# Side-chain choices in a nanobody against a ClpX-type ZB domain-containing protein

A surface that mixes charged and oily groups poses a chemical problem: a binder must cover the hydrophobic parts while giving polar groups partners to replace the water they lose. The site considered here, on a ClpX-type ZB domain-containing protein from Phycisphaerae, is such a surface, assembled from strands, helices and loops.

The target sequence is: MHRPGADPLDMNPEDFWCDFCRRPWSDKIPFVEGHRGSCICGNCLSMAWIAVETDDPELVRGEFFCVMSQESTADRAAQNRGDDPGWSSPSGPDAVISRKMIRMAAAVLSQDQENNWKKPPLPPQSSE

The starting binder, a nanobody of 123 residues, is: QVQLQESGGGLVQAGGSLRLSCTTSGRISSNYNVSWFRQAPGEEREFVGAIRGFVGATDYADSVKGRFTISRDNAKNTFYLQMNSLKTEDTAVYYCAARRGIVPRFAKHYDYWGQGTQVTVSS

Residues are numbered sequentially along each chain, without an antibody numbering scheme, and CDR1 to CDR3 are the nanobody's binding loops. All structures, and all judgments of stronger, weaker or unchanged binding, are computed rather than measured. Each candidate is compared with the parent sequence, meaning the best design up to that point.

Candidate 1. The S30N variant, altered in CDR1, is predicted to bind the target better. The starting nanobody cannot be placed reliably on the target, whereas the variant rests Asn30 against target Val108, in a helix. The longer side chain may help seat the loop, although there are no earlier contacts to compare. S30N is carried forward.

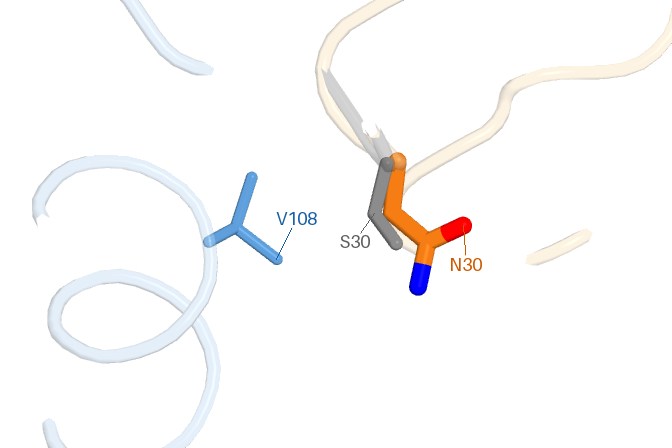
S30N beside target Val108, with the old side chain gray, the new one orange and target residues blue. These views use one predicted model apiece and draw its polar contacts as dashes; the text goes by what most predictions agree on, which may be fewer bonds.

Candidate 2. Binding is evaluated for R100K, in CDR3, which is predicted to hurt it. Lysine keeps arginine's salt bridges to target Asp112 and Glu114, but its packing shifts from Glu114 to Asp112 and the hydrogen bond to the Glu114 backbone disappears. Binder Asn31 also loses its hydrogen bond to Asp112. Despite new binder contacts with target Met11 and Asn12, positive charge alone seems insufficient, and Arg100 stays.

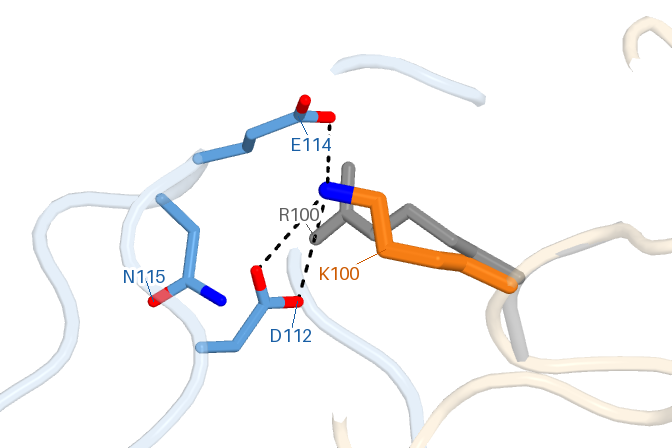
R100K with target Asp112, Glu114 and Asn115.

Candidate 3. Following V103I in CDR3, predicted affinity is roughly maintained. Either residue hydrogen bonds to target Glu33 through its own backbone, an interaction that an extra side-chain carbon need not disturb. The parent sequence is unchanged.

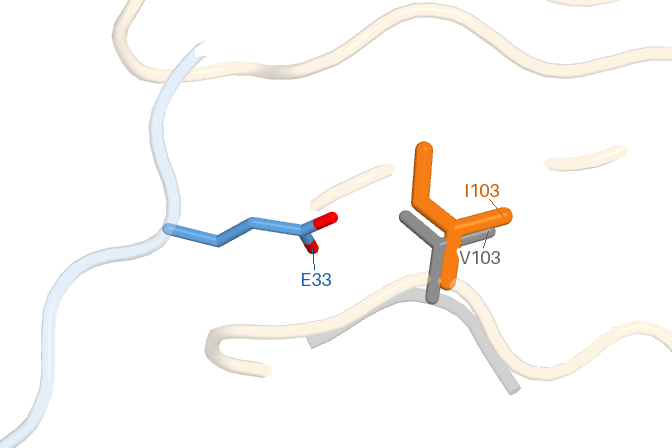
V103I with target Glu33.

Candidate 4. With V55F in CDR2, the nanobody is expected to bind less readily. Val55 lies against target Gly34 and His35, while the variant has no dependable modelled position. The ring may be too bulky beside this strand, and valine is kept.

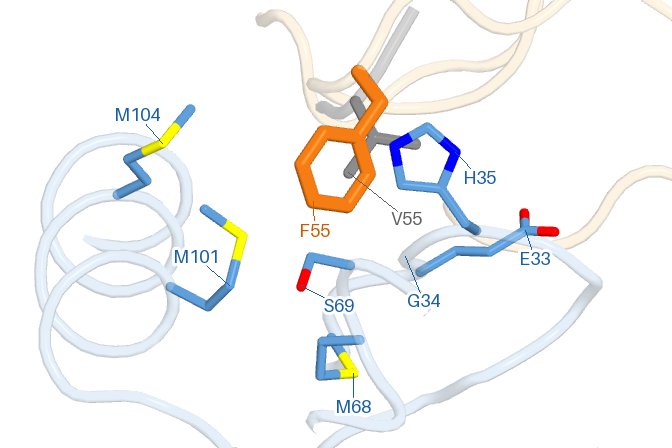
V55F among target residues including Gly34, His35, Met68, Met101 and Met104.

Candidate 5. The binder is modified by V103L, and its computed affinity rises. The backbone hydrogen bond to target Glu33 persists and nothing new appears, so the contacts do not explain the gain. Leu103 joins the parent sequence.

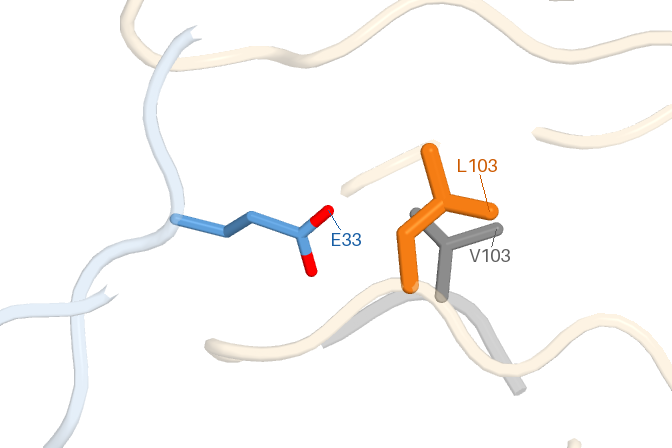
V103L with target Glu33.

Candidate 6. For A57S in CDR2, the prediction is a large improvement over the parent sequence. Alanine sits against target His35, which serine only grazes, while binder Phe106 gains contact with target Met11. A hydroxyl may favor a useful loop shape or better solvation, but these small contact changes hardly account for so large an effect. A57S is retained.

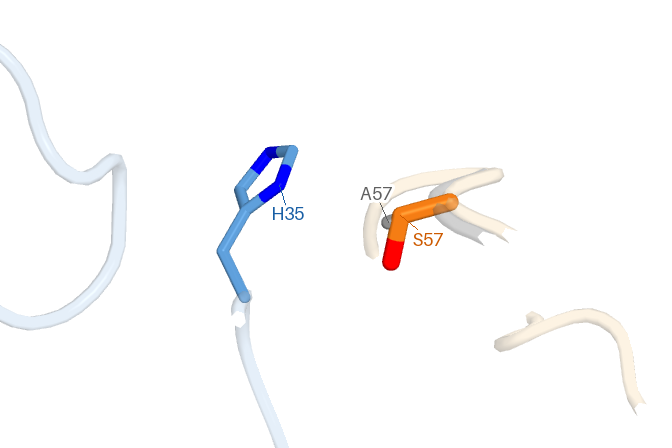
A57S with target His35.

Candidate 7. The I102P variant, in CDR3, is predicted to bind worse. Ile102 fills a hydrophobic patch formed by target Pro13, Phe16, Trp25 and Phe31, of which proline reaches only Phe16 and Trp25. Binder Arg52 and Phe54 also lose contact with target Gly34. Gains elsewhere, including a salt bridge from binder Arg99 to target Asp27, apparently fail to compensate. Isoleucine stays.

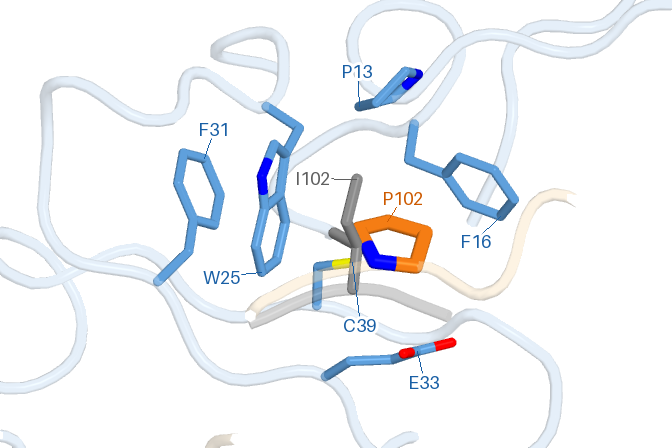
I102P among target residues including Pro13, Phe16, Trp25 and Phe31.

Candidate 8. When L103I is evaluated, it hurts predicted binding greatly. Isoleucine keeps the backbone hydrogen bond to target Glu33 and even adds packing there, so the contacts offer no clear cause. Valine and isoleucine both branch at the beta carbon and both trail leucine, which suggests that branching near the backbone suits this loop poorly. Leu103 remains.

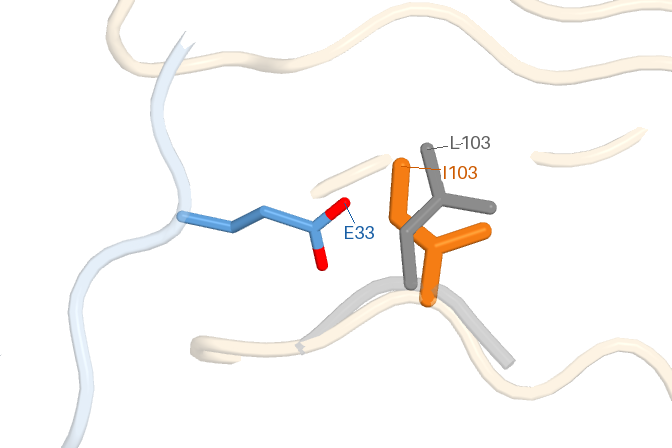
L103I with target Glu33.

Candidate 9. Following V55F, now made in a parent sequence containing Leu103 and Ser57, modelled affinity decreases sharply. The ring keeps valine's contacts with target Gly34 and His35 and extends to Met68, Met101 and Met104. However, binder Arg52, Phe54 and Ile102 lose their packing against target Glu33, Met101 and Phe31, respectively. The larger residue probably gains its contacts by displacing others, and it is not adopted.

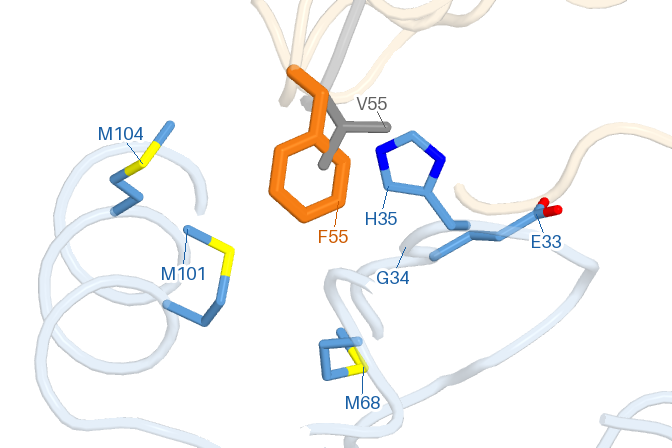
V55F with target Glu33, Gly34, His35, Met68, Met101 and Met104.

Candidate 10. With R100Y, the nanobody is expected to bind more readily. Tyrosine gives up the salt bridges to target Asp112 and Glu114, lies against those residues, and hydrogen bonds to Asp112 and Asn115. Nearby, CDR1 loses contact with target Val108, while binder Ser29 gains a hydrogen bond to Asp112. Taken with the lysine result, this suggests that the acidic loop rewards a flat, hydrogen-bonding group more than charge itself. R100Y is carried forward.

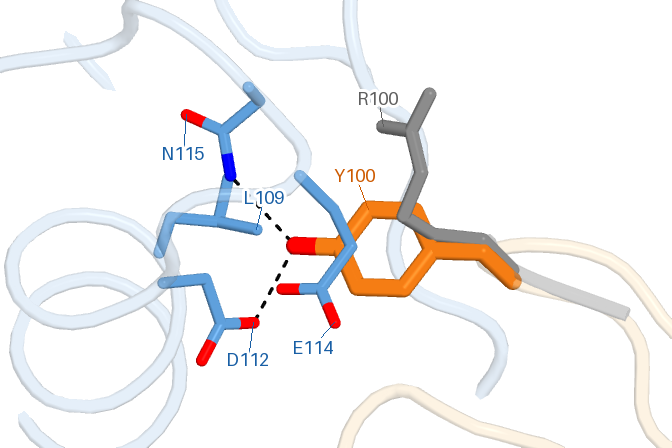
R100Y with target Leu109, Asp112, Glu114 and Asn115.

Candidate 11. The mutation N31Q alters CDR1, and computed affinity falls steeply. Binder Asn31 hydrogen bonds to the backbone of target Phe31 and touches target Val32. Glutamine preserves the bond but leans instead on target Val108 and Leu109. Its extra methylene may spoil a close fit against the strand, so asparagine stays.

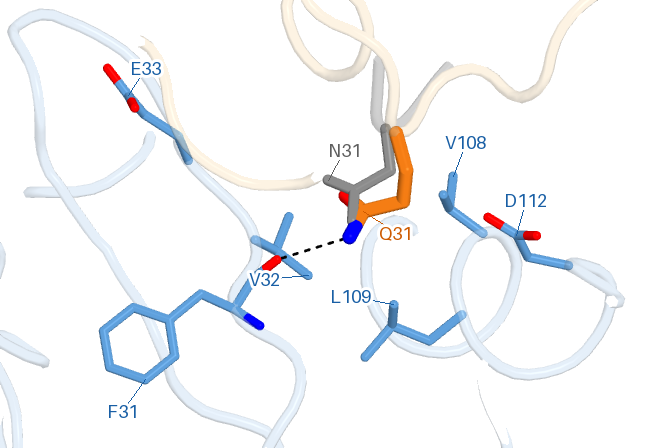
N31Q among target residues including Phe31, Val32, Val108 and Leu109.

Candidate 12. For I102M, the prediction is a large decline from the parent sequence. Methionine still meets target Pro13, Phe16 and Trp25 but misses Phe31. The backbone hydrogen bond between binder Gly101 and target Glu33 is lost, as are the contacts of binder Pro104 and Lys108 with target Phe16 and Asp10. Isoleucine's shape may brace CDR3 in a way that a flexible chain cannot, and it is kept.

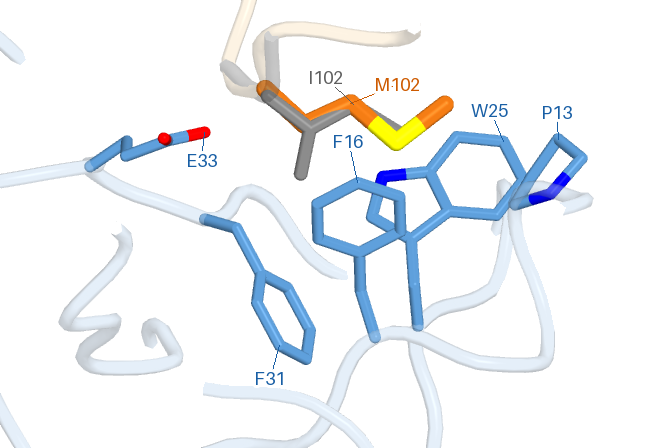
I102M with target Pro13, Phe16, Trp25, Phe31 and Glu33.

Candidate 13. The N31F variant is predicted to bind far worse. A phenyl ring cannot reproduce the amide's hydrogen bonding beside target Phe31 and Val32, and no reliable arrangement of the complex emerges. Together with glutamine, it points to a position suited to a small polar residue. Asn31 remains in the binder.

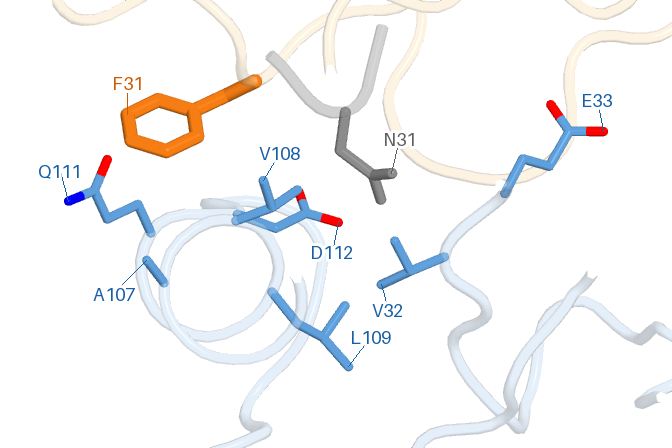
N31F among target residues including Val32, Glu33, Val108 and Leu109.

Candidate 14. Evaluation of F106S, in CDR3, shows that it neither helps nor hurts predicted binding appreciably. Phe106 covers target Leu9, Asp10 and Met11, whereas serine makes no lasting contact, and the salt bridge from binder Lys108 to Asp10 also goes. Contacts with this target loop therefore seem to contribute little. The parent sequence keeps Phe106.

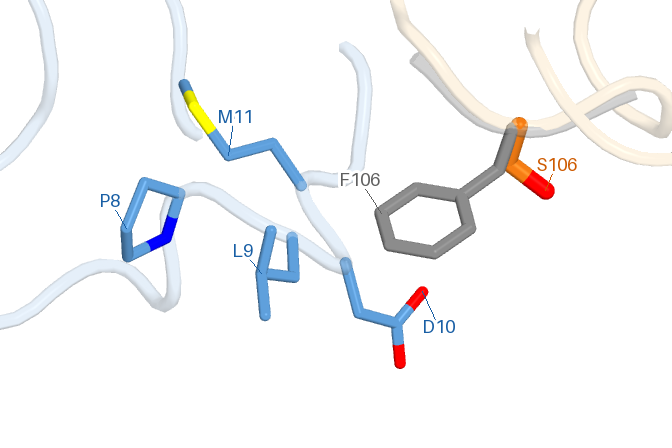
F106S with target Pro8, Leu9, Asp10 and Met11.

Candidate 15. Following V55L, predicted affinity decreases. Leucine holds on to target His35 but exchanges Gly34 for Met101, and binder Phe54 loses its contacts with target Met101 and Val108. As with phenylalanine, a larger residue here appears to crowd Phe54 away from part of the helix. Val55 stays.

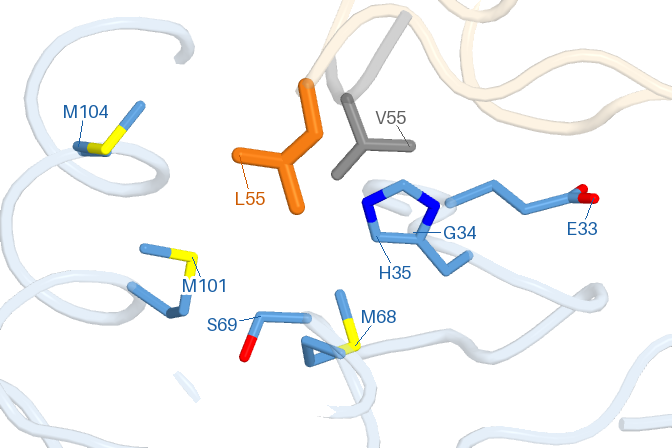
V55L among target residues including Gly34, His35 and Met101.

Candidate 16. With H109G in CDR3, the nanobody is expected to bind much as before. His109 hydrogen bonds to target Asn12 and the Met11 backbone, and rests on Asn12 and Pro13. Glycine sustains none of this, although binder Arg99 and Phe106 move onto Pro13 and may compensate. The mutation is not adopted.

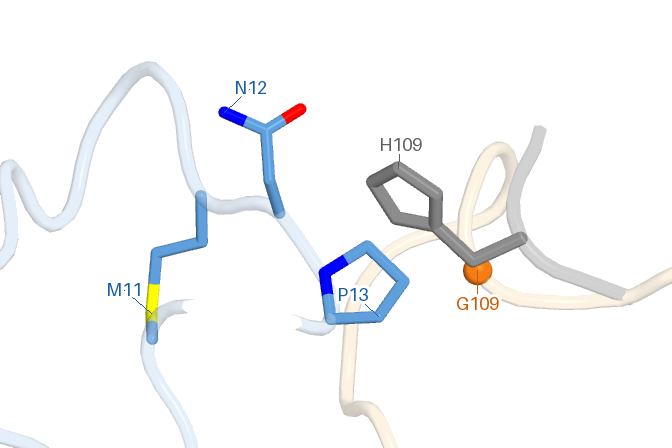
H109G with target Met11, Asn12 and Pro13.

Candidate 17. The binder is modified by H109Q, and its computed affinity holds about steady. Of histidine's contacts, glutamine retains only the hydrogen bond to the backbone of target Met11. This agrees with the glycine result in suggesting a tolerant position. His109 is left in place.

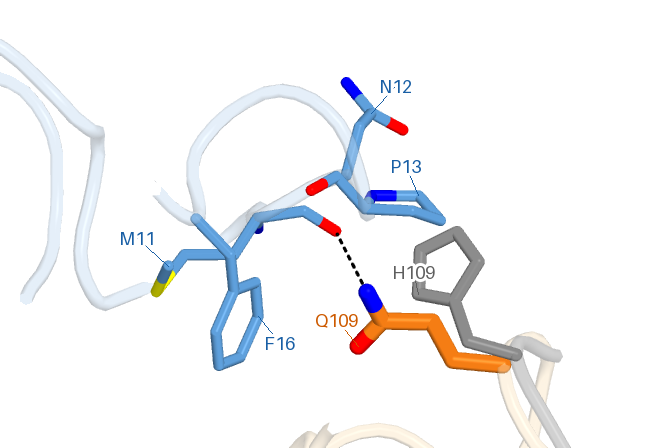
H109Q with target Met11, Asn12, Pro13 and Phe16.

The best design overall is S30N+A57S+R100Y+V103L. Its interface is modelled with confidence, and it is predicted to bind far better than the starting nanobody.

Its sequence is: QVQLQESGGGLVQAGGSLRLSCTTSGRISNNYNVSWFRQAPGEEREFVGAIRGFVGSTDYADSVKGRFTISRDNAKNTFYLQMNSLKTEDTAVYYCAARYGILPRFAKHYDYWGQGTQVTVSS

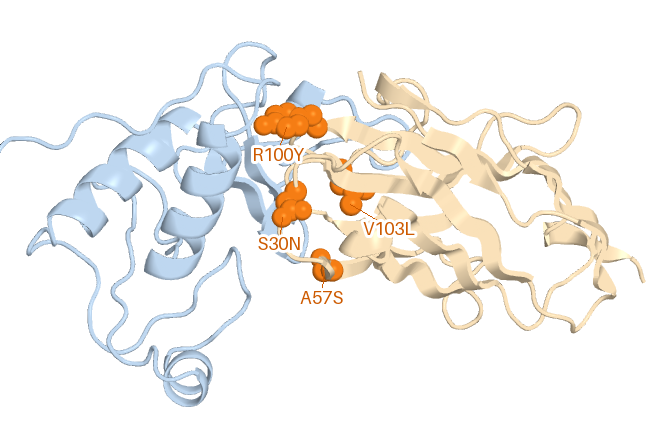
The whole final complex, with the target pale blue, the binder pale orange and side chains that differ from the start as orange spheres.

The predictions favor a binder that fits closely along the target strand from Phe31 to His35. There, binder Gly101 and Leu103 hydrogen bond through their backbones to target Glu33, and binder Arg52 forms a salt bridge with it. Ile102 occupies the target's aromatic patch, and Phe54 covers the target helix from Met101 to Val108. The roles of Arg52, Phe54 and Gly101 rest on modelled contacts alone, since none is mutated.

Among the varied binder positions, the predictions favor a short amide at 31, compact valine at 55, isoleucine at 102, and a hydrogen-bonding aromatic ring at 100 facing the target's acidic loop. They also favor asparagine at 30, serine at 57 and leucine at 103, for reasons the final contacts leave unclear. Positions 106 and 109 each tolerate a much smaller residue. The changes they disfavor are added bulk at 31 or 55, lysine at 100, proline or methionine at 102, and beta branching at 103, even where the new side chain touches more of the target.